# Reading the interface between a minibinder and DR_A0161

How should a small protein meet a surface where charged side chains lie beside exposed hydrocarbon? Covering nonpolar groups is generally favorable, but taking water away from a charge has a cost. A mostly helical site on DR_A0161, an uncharacterized protein from Deinococcus radiodurans, poses this problem.

Target sequence: MSAGSLGGRSRLDEQLERMTADFLSMQDTLAGQLRALQAAFAQGDTSVREEVERLDRDIDAANARIEGEALHLLARQSPVAHDLKLTLLILQSTPDLERAGDYAKHVARRLSALRAGTAGHPSEFAQALALLLQMATTLRAASSPMNAALAHEVRALDDQVDALYDRAVEQVLAGRPDAALADTLEASHAWRAAERLGDHLVNVAQRTERLLARPAPSDAPA

Starting binder: GLSPEQKRRKKIVDEILAVLVQIARKELEDGGPVDPEEFVLFELEGLPRGSFTEDEIQELIDRAAVEVEKIKKELQ

In silico complex, binder last:
């Protein structure tokens, strides 16, 4: 009990804590991107693109650290049970957070089109941004300590984003092809980016729920 | 010559191609593959029905394919 208690468990715990901190930092940075987009959209500010792109580089840097930490942890510490599951959850979730950051950049590039005319549906898009920010902050709260009920709420919020997206798409498809089609295409692309951003947050939330779920007793095949 | 409506349509096709090329460049810079036909058809789903004729859609596909190849060479 003596040497292992001082060295081995302490190093594994420290590495898991650093990986977890980097994982939470990615989520905080993504929430920062969404907060900046929400504020810029409300004000008609087009200068937010550089800030969102800079924050995406912070997400990329955190991902690179997590990959290095996870490889070292898996190769040298041999985590088992819960520690292995947490490591895999983080590794499987960082691509989703990177993609969410990429989709935030797509939105940032097109805020002008989203505010212009009827093609962007600016009132509905403002609601979608607010819901996405709420999803990101709820997911963050669900990640330390891990919380299945909060992770489940992320999915309910996404249903509302999906409903807004579906209505915006239906209105565009029913519209007349005499509008400014280039602006319409840019706005539609940004709506798609927002919907996909939400999907990536749901993926992380679902993994969190699965990590905390107990195995069903009757999953054996008949 | 081209009728006034044909000239207007050509300008619209040119403008849409410019947007499609911007989107494709970003996808290629992020390391994703871009198949011009699938890409164009997917992106045009974000426009009102009847925005383009079949001939105009084929023109967009053909021209996007040329631009995607140019971008791939630039990124090598």
């Amino acid at each position: 009990m003596s040497a292992g208690s001082l060295g081995g468990r302490s190093r594994l715990d420290e590495q898991l804590e650093r990986m977890t901190a980097d994982f939470l930092s990615m989520q905080d940075t993504l929430a920062g991107q969404l907060r900046a987009l929400q504020a810029a959209f409300a004000q008609g500010d087009t200068s937010v693109r550089e800030e969102v792109e800079r924050l995406d580089r912070d997400i990329d840097a955190a991902n690179a650290r997590i990959e290095g930490e996870a490889l070292h942890l898996l190769a040298r510490q041999s985590p088992v049970a819960h520690d292995l599951k947490l490591t895999l959850l983080i590794l499987q979730s960082t691509p989703d957070l990177e993609r969410a950051g990429d989709y935030a950049k797509h939105v940032a590039r097109r805020l002008s089109a989203l505010r212009a005319g009827t093609a962007g549906h600016p009132s509905e898009f403002a609601q979608a941004l607010a819901l996405l920010l709420q999803m990101a902050t709820t997911l963050r709260a669900a990640s330390s300590p891990m919380n299945a009920a909060l992770a489940h709420e992320v999915r309910a919020l996404d249903d509302q984003v999906d409903a807004l997206y579906d209505r915006a798409v239906e209105q565009v498809l029913a519209g007349r092809p005499d509008a400014a089609l280039a602006d319409t295409l840019e706005a539609s692309h940004a709506w798609r980016a927002a919907e996909r951003l939400g999907d990536h947050l749901v993926n992380v939330a679902q993994r969190t729920e699965r990590l905390l779920a107990r195995p069903a007793p009757s999953d054996a095949p008949a | 010559g081209l009728s006034p409506e044909q000239k207007r349509r050509k300008k619209i096709v040119d403008e849409i191609l410019a947007v499609l090329v911007q989107i494709a460049r970003k996808e290629l810079e992020d390391g994703g593959p871009v198949d011009p036909e699938e890409f164009v058809l997917f992106e045009l789903e974000g426009l009102p029905r009847g925005s383009f004729t079949e001939d105009e859609i084929q023109e967009l596909i053909d021209r996007a394919a040329v631009e995607v190849e140019k971008i791939k060479k630039e990124l090598q």

All structures and outcomes here are computed predictions about the interface, not measurements. Each variant is made from, and compared with, the best design so far, called the parent. Mutations are always in the 76-residue binder, and higher residue numbers belong to the target.

## 1. D30V+F42Y+G46Y

What do these mutations in helices 1 and 2 do? The modelled interaction gets slightly stronger, and the variant becomes the parent. Val30 removes a negative charge near target Asp102. Tyr42 hydrogen-bonds to Arg196, where phenylalanine lay against Arg192 and Arg196. Tyr46 keeps glycine's backbone hydrogen bond to Ser188 and adds packing against Arg192. Any of these could contribute.

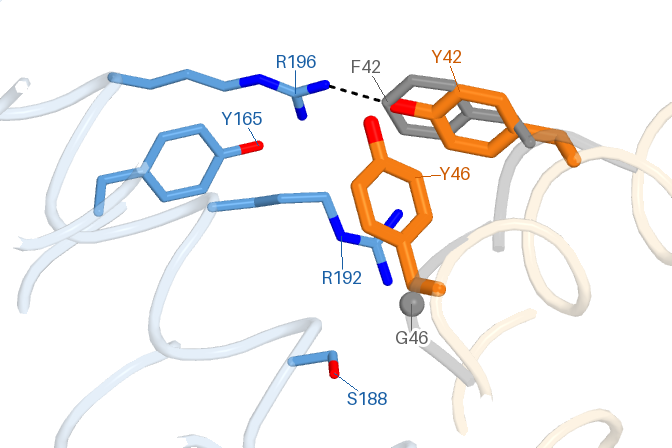
G46Y and F42Y, with old side chains gray, new ones orange, and target Tyr165, Ser188, Arg192 and Arg196 blue. Only one of the repeated predictions is pictured each time, with dashes for its possible hydrogen bonds; the description keeps to bonds found in a majority of the models.

## 2. V30D

What if aspartate returns to position 30? Predicted affinity is about the same, so the parent keeps valine. Val30 has no lasting target contact, whereas Asp30 forms salt bridges with Lys105 and Arg109. Repulsion from nearby Asp102 may offset that attraction.

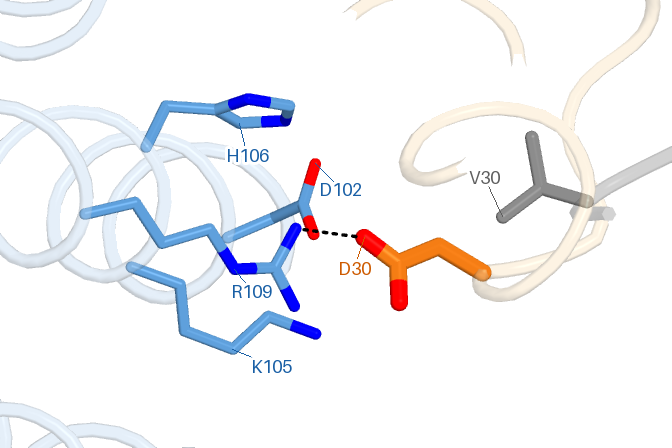
V30D beside target Asp102, Lys105, His106 and Arg109.

## 3. Y42E+R49K

How does this pair, in helix 2 and the following loop, fare? It gives a slightly better predicted binder and is carried forward. Glu42 gives up tyrosine's hydrogen bond to target Arg196. Lys49 only grazes Pro177, whereas arginine rests against Leu173 and hydrogen-bonds to its backbone. These losses do not explain the gain.

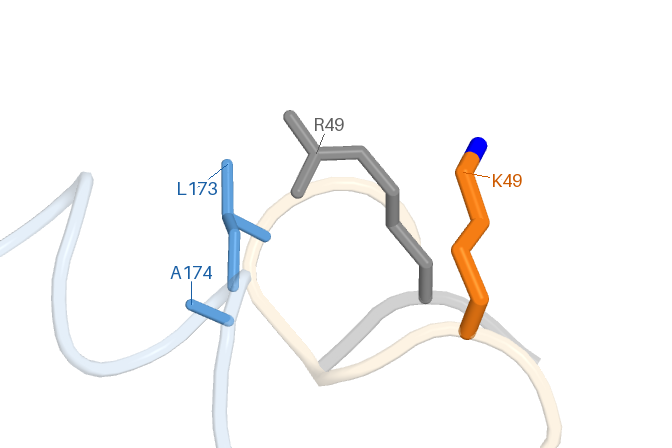
R49K with target Leu173 and Ala174.

## 4. I16V+K26E+V30D+E42D

What follows from changing these helical positions together? Predicted affinity is far higher, making this the new parent. Lys26 places a positive charge near target Arg109, while Glu26 forms salt bridges with Arg109 and Arg110. Asp30 pairs with Lys105 and hydrogen-bonds to His106, and the binder's unchanged Glu27 reaches Arg99.

Val16 keeps isoleucine's contacts with Leu181 and Ala182 but loses Leu185, and position 42 remains without a steady partner. Turning repulsion into attraction at 26 is a plausible explanation, though no variant isolates it.

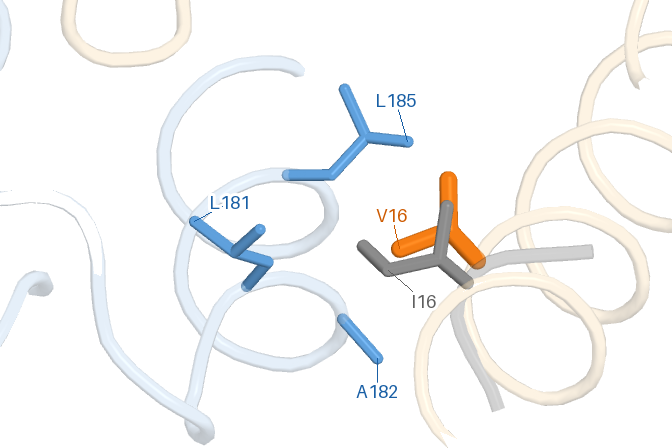
I16V beside target Leu181, Ala182 and Leu185.

## 5. V19Y+S51I

What happens with larger side chains in helix 1 and the loop after helix 2? The modelled interaction gets much weaker. Tyr19 adds hydrogen bonds to target Arg110 and the Leu185 backbone but loses valine's contact with Ala182. Ile51 touches Leu181, as serine does. Binder Val16 leaves Ala182, Leu20 leaves Leu185, and Tyr46 loses its bond to Ser188, suggesting that the added bulk disturbs the surrounding fit.

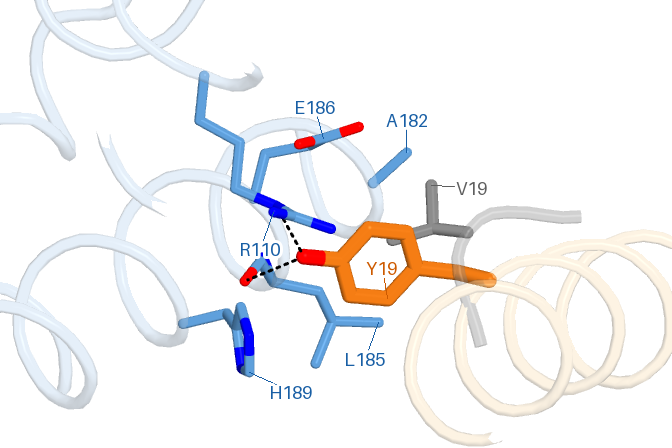
V19Y among target Arg110, Ala182, Leu185, Glu186 and His189.

## 6. D30W

How does tryptophan compare with aspartate late in helix 1? The predicted effect is neutral, and the parent stays. Trp30 gives up the salt bridge with target Lys105 but lies across Arg99, Asp102, Tyr103 and His106, hydrogen-bonding to Asp102. Broad packing may compensate for lost charge pairing.

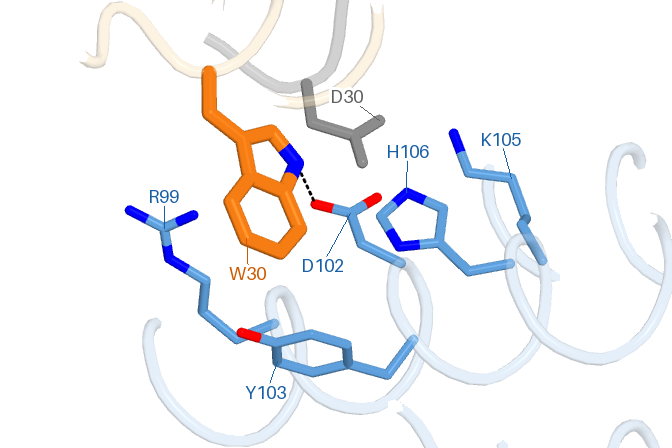
D30W with target Arg99, Asp102, Tyr103, Lys105 and His106.

## 7. I23F+E54D

What comes of an aromatic ring in helix 1 and a shorter acid in helix 3? Predicted affinity is slightly lower. Phe23 extends isoleucine's contact with target His189 to Arg110, Leu185 and Glu186, while neither acid at 54 engages the target. Binder Glu27 and Asp30 lose their salt bridges to Arg99 and Lys105, which may outweigh the extra packing.

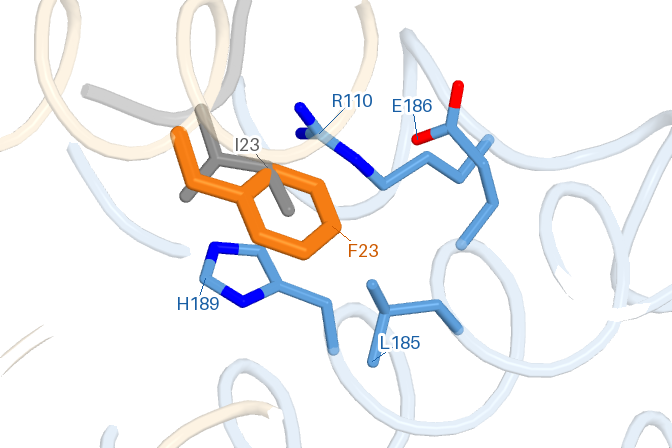
I23F beside target Arg110, Leu185, Glu186 and His189.

## 8. G32Q

What does adding a side chain just beyond helix 1 do? The variant is a better predicted binder and becomes the parent. Gln32 rests against target Arg99, where glycine has no stable contact, and binder Asp30 gains a salt bridge to the same arginine. Fuller engagement of Arg99 probably accounts for the improvement.

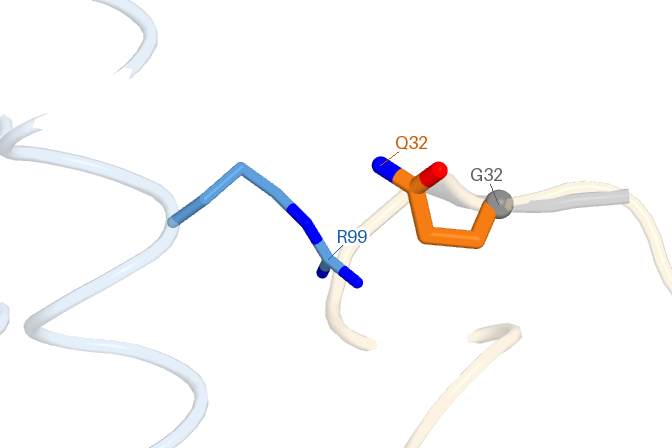
G32Q next to target Arg99.

## 9. V19I+D30K+K49L

How does a charge reversal fare alongside two aliphatic replacements? The predicted effect is negative. Lys30 loses aspartate's salt bridges with target Arg99 and Lys105 and its hydrogen bond to His106, and brings positive charge near Arg99. Ile19 keeps valine's partners, and position 49 remains marginal, so the reversal is the likeliest cause.

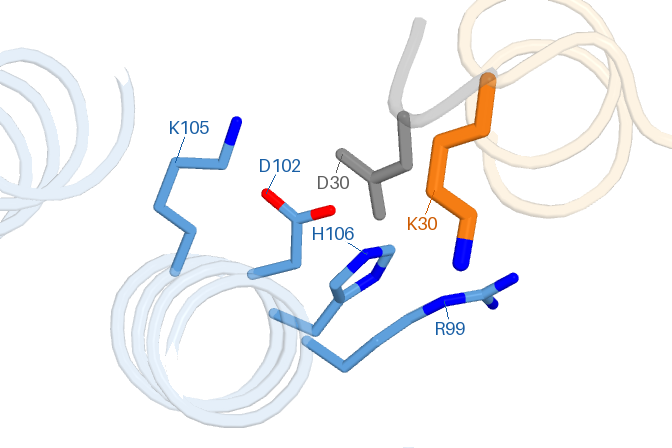
D30K with target Arg99, Asp102, Lys105 and His106.

## 10. R8K+D42E+L60M

What does one conservative mutation in each helix do? The modelled interaction is essentially unchanged, and the parent is retained. Positions 8 and 60 have no steady target partner before or after. Glu42 trades aspartate's glancing contact with Arg192 for a salt bridge with Arg196, perhaps too exposed to water to add much.

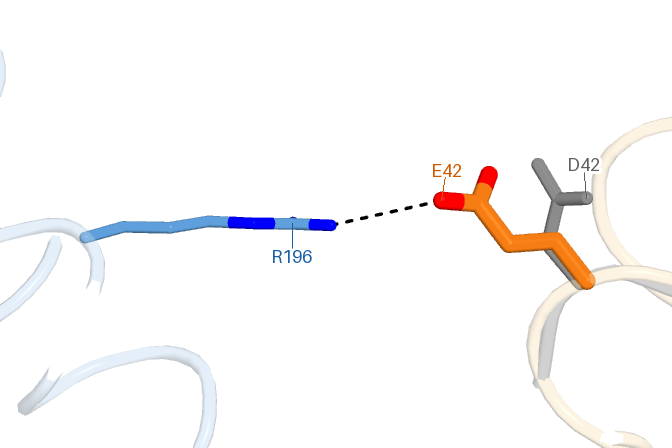
D42E beside target Arg196.

## 11. V16Y+E43T+G50V

Where does this combination of helix and loop mutations rank? Predicted affinity stays about level, leaving the parent in place. Tyr16 contacts target Leu181 and Leu185 instead of Leu181 and Ala182, Thr43 loses the Arg192 salt bridge, and Val50 loses a faint contact with Pro177. The binder shifts, and its Glu29 pairs with Arg109, possibly helping to offset the losses.

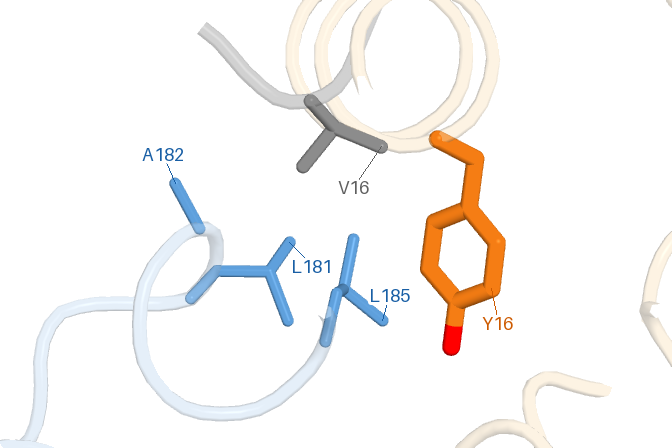
V16Y with target Leu181, Ala182 and Leu185.

## 12. D30Y

What does tyrosine do at position 30? It makes a poorer predicted binder. Aspartate's polar network gives way to packing against target Arg99 alone, and binder Glu27 and Gln32 lose their hold on that arginine. Tryptophan's neutral result argues against blaming ring bulk alone: it makes broader contacts, and in a parent without Gln32.

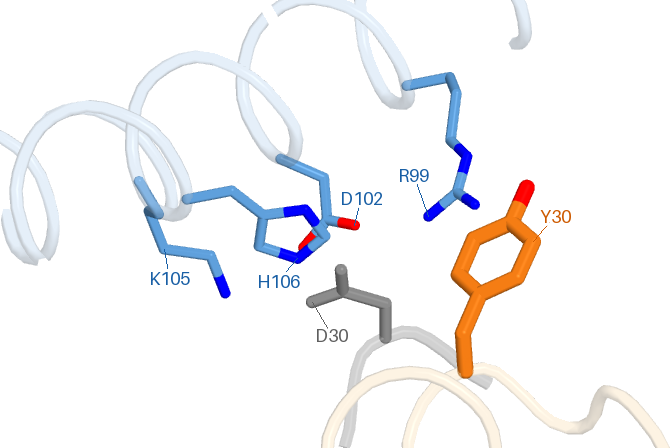
D30Y beside target Arg99, Asp102, Lys105 and His106.

## 13. E45S

What happens when serine replaces this helix 2 glutamate? Predicted affinity hardly moves, and Glu45 stays. Either side chain only brushes target Leu173, consistent with a peripheral position. Binder Asp42 gains a salt bridge with Arg192, while Glu27 loses its pairing with Arg99.

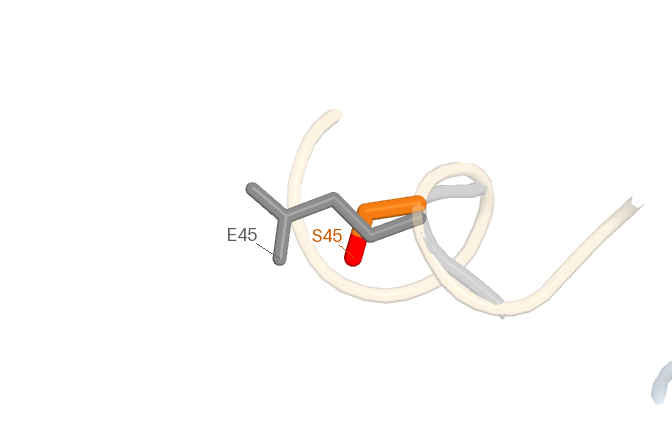
E45S, with no target residue near enough to be drawn.

## 14. E15M+E26D+P48L

What results from changing two helix 1 acids and a loop proline? The predicted effect is strongly negative, and the binder cannot be placed reliably. In the parent, Glu15 is peripheral, Glu26 bridges target Arg109 and Arg110, and Pro48 nestles against Val172, Gly175, Arg176 and Pro177. A shorter acid or a less rigid loop could be responsible, but the new contacts are unknown.

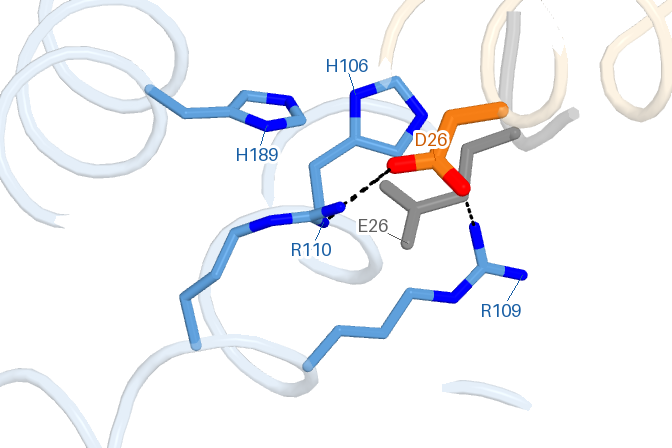
E26D with target His106, Arg109, Arg110 and His189.

## 15. E27D+E43D+L47N+F52L

How do shorter helical acids combine with two loop mutations? Predicted affinity is far lower. Asp27 hydrogen-bonds to target His106 but loses Arg99, while Asp43 keeps Arg192 and Leu52 keeps Leu181. Leu47, which lies against Thr184 and Leu185, becomes a polar amide among Leu173, Leu181 and Leu185. Binder Val19 and Leu20 also leave Leu185, so poorer coverage of this nonpolar patch may contribute.

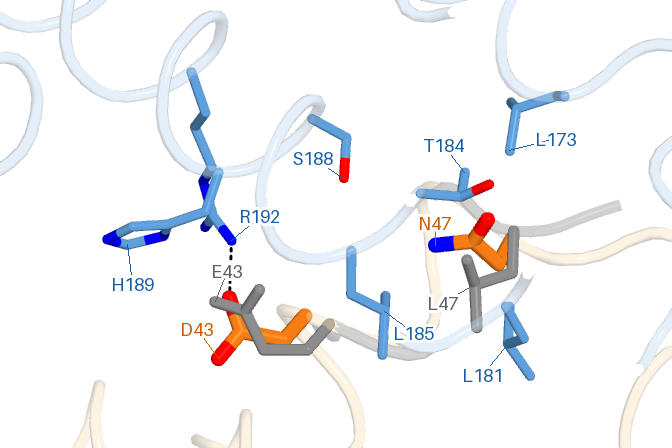
L47N and E43D among target Leu173, Leu181, Thr184, Leu185, Ser188, His189 and Arg192.

## 16. E15Q+I23D+E26Q+G50M

What if helix 1's charges are redistributed and a loop glycine becomes methionine? The modelled interaction gets far weaker, with no dependable arrangement from which to read contacts. Gln26 lacks the charge that pairs with target Arg109 and Arg110, and Asp23 replaces the hydrocarbon against His189. These seem likelier causes than the mutations at 15 and 50, which scarcely meet the target in the parent.

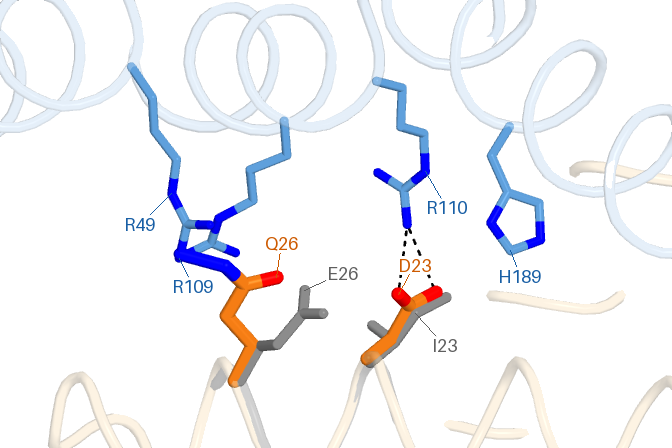
E26Q and I23D, with the old binder laid onto the new pose, beside target Arg49, Arg109, Arg110 and His189.

## 17. D30N+E43Y+Y46Q

What follows when two acids become neutral and tyrosine becomes glutamine? The variant is a much poorer predicted binder. Asn30 loses the salt bridges to target Arg99 and Lys105. Tyr43 exchanges the Arg192 salt bridge for packing against Leu185 and His189. Gln46 meets Ser188 and the His189 backbone but lacks tyrosine's contacts with Val169 and Arg192. The cost may be shared among these changes.

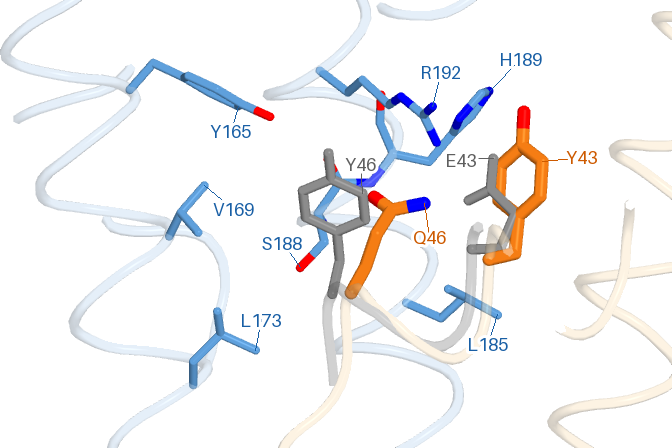
Y46Q and E43Y with target Tyr165, Val169, Leu173, Leu185, Ser188, His189 and Arg192.

## What the target asks of a binder

Variant 8 is the best overall, with far higher predicted affinity than the start. It carries I16V+K26E+G32Q+F42D+G46Y+R49K, and its interface is confidently modelled.

Final binder: GLSPEQKRRKKIVDEVLAVLVQIAREELEDGQPVDPEEFVLDELEYLPKGSFTEDEIQELIDRAAVEVEKIKKELQ

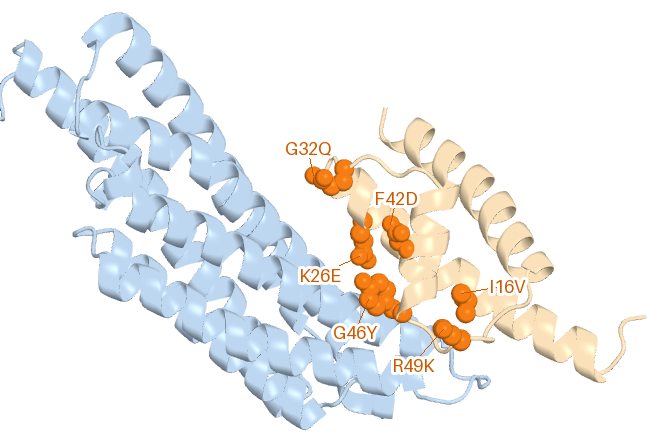
The final complex, with the target pale blue, the binder pale orange, and side chains that differ from the start as orange spheres.

The predictions favor acids facing the target's basic residues: binder Glu26 at Arg109 and Arg110, Glu27 at Arg99, and Asp30 at Arg99 and Lys105, supported by Gln32 against Arg99. They also favor nonpolar cover for the patch around target Leu181, Ala182 and Leu185, supplied by Val16, Val19, Leu20, Leu47 and Phe52. Alongside these, aliphatic Ile23 meets His189, aromatic Tyr46 meets Val169 and Arg192, and Pro48 fits the target loop at Gly175 to Pro177.

Binder positions 16, 42, 43 and 45 tolerate some change. The predictions disfavor tyrosine at 30 and, on evidence from combined mutations only, lysine at 26 or 30, a shorter or neutral residue at 26, aromatic bulk at 19, polar replacements at 23, 46 or 47, and loss of Pro48. Overall, they favor matching charge and shape while preserving neighboring contacts.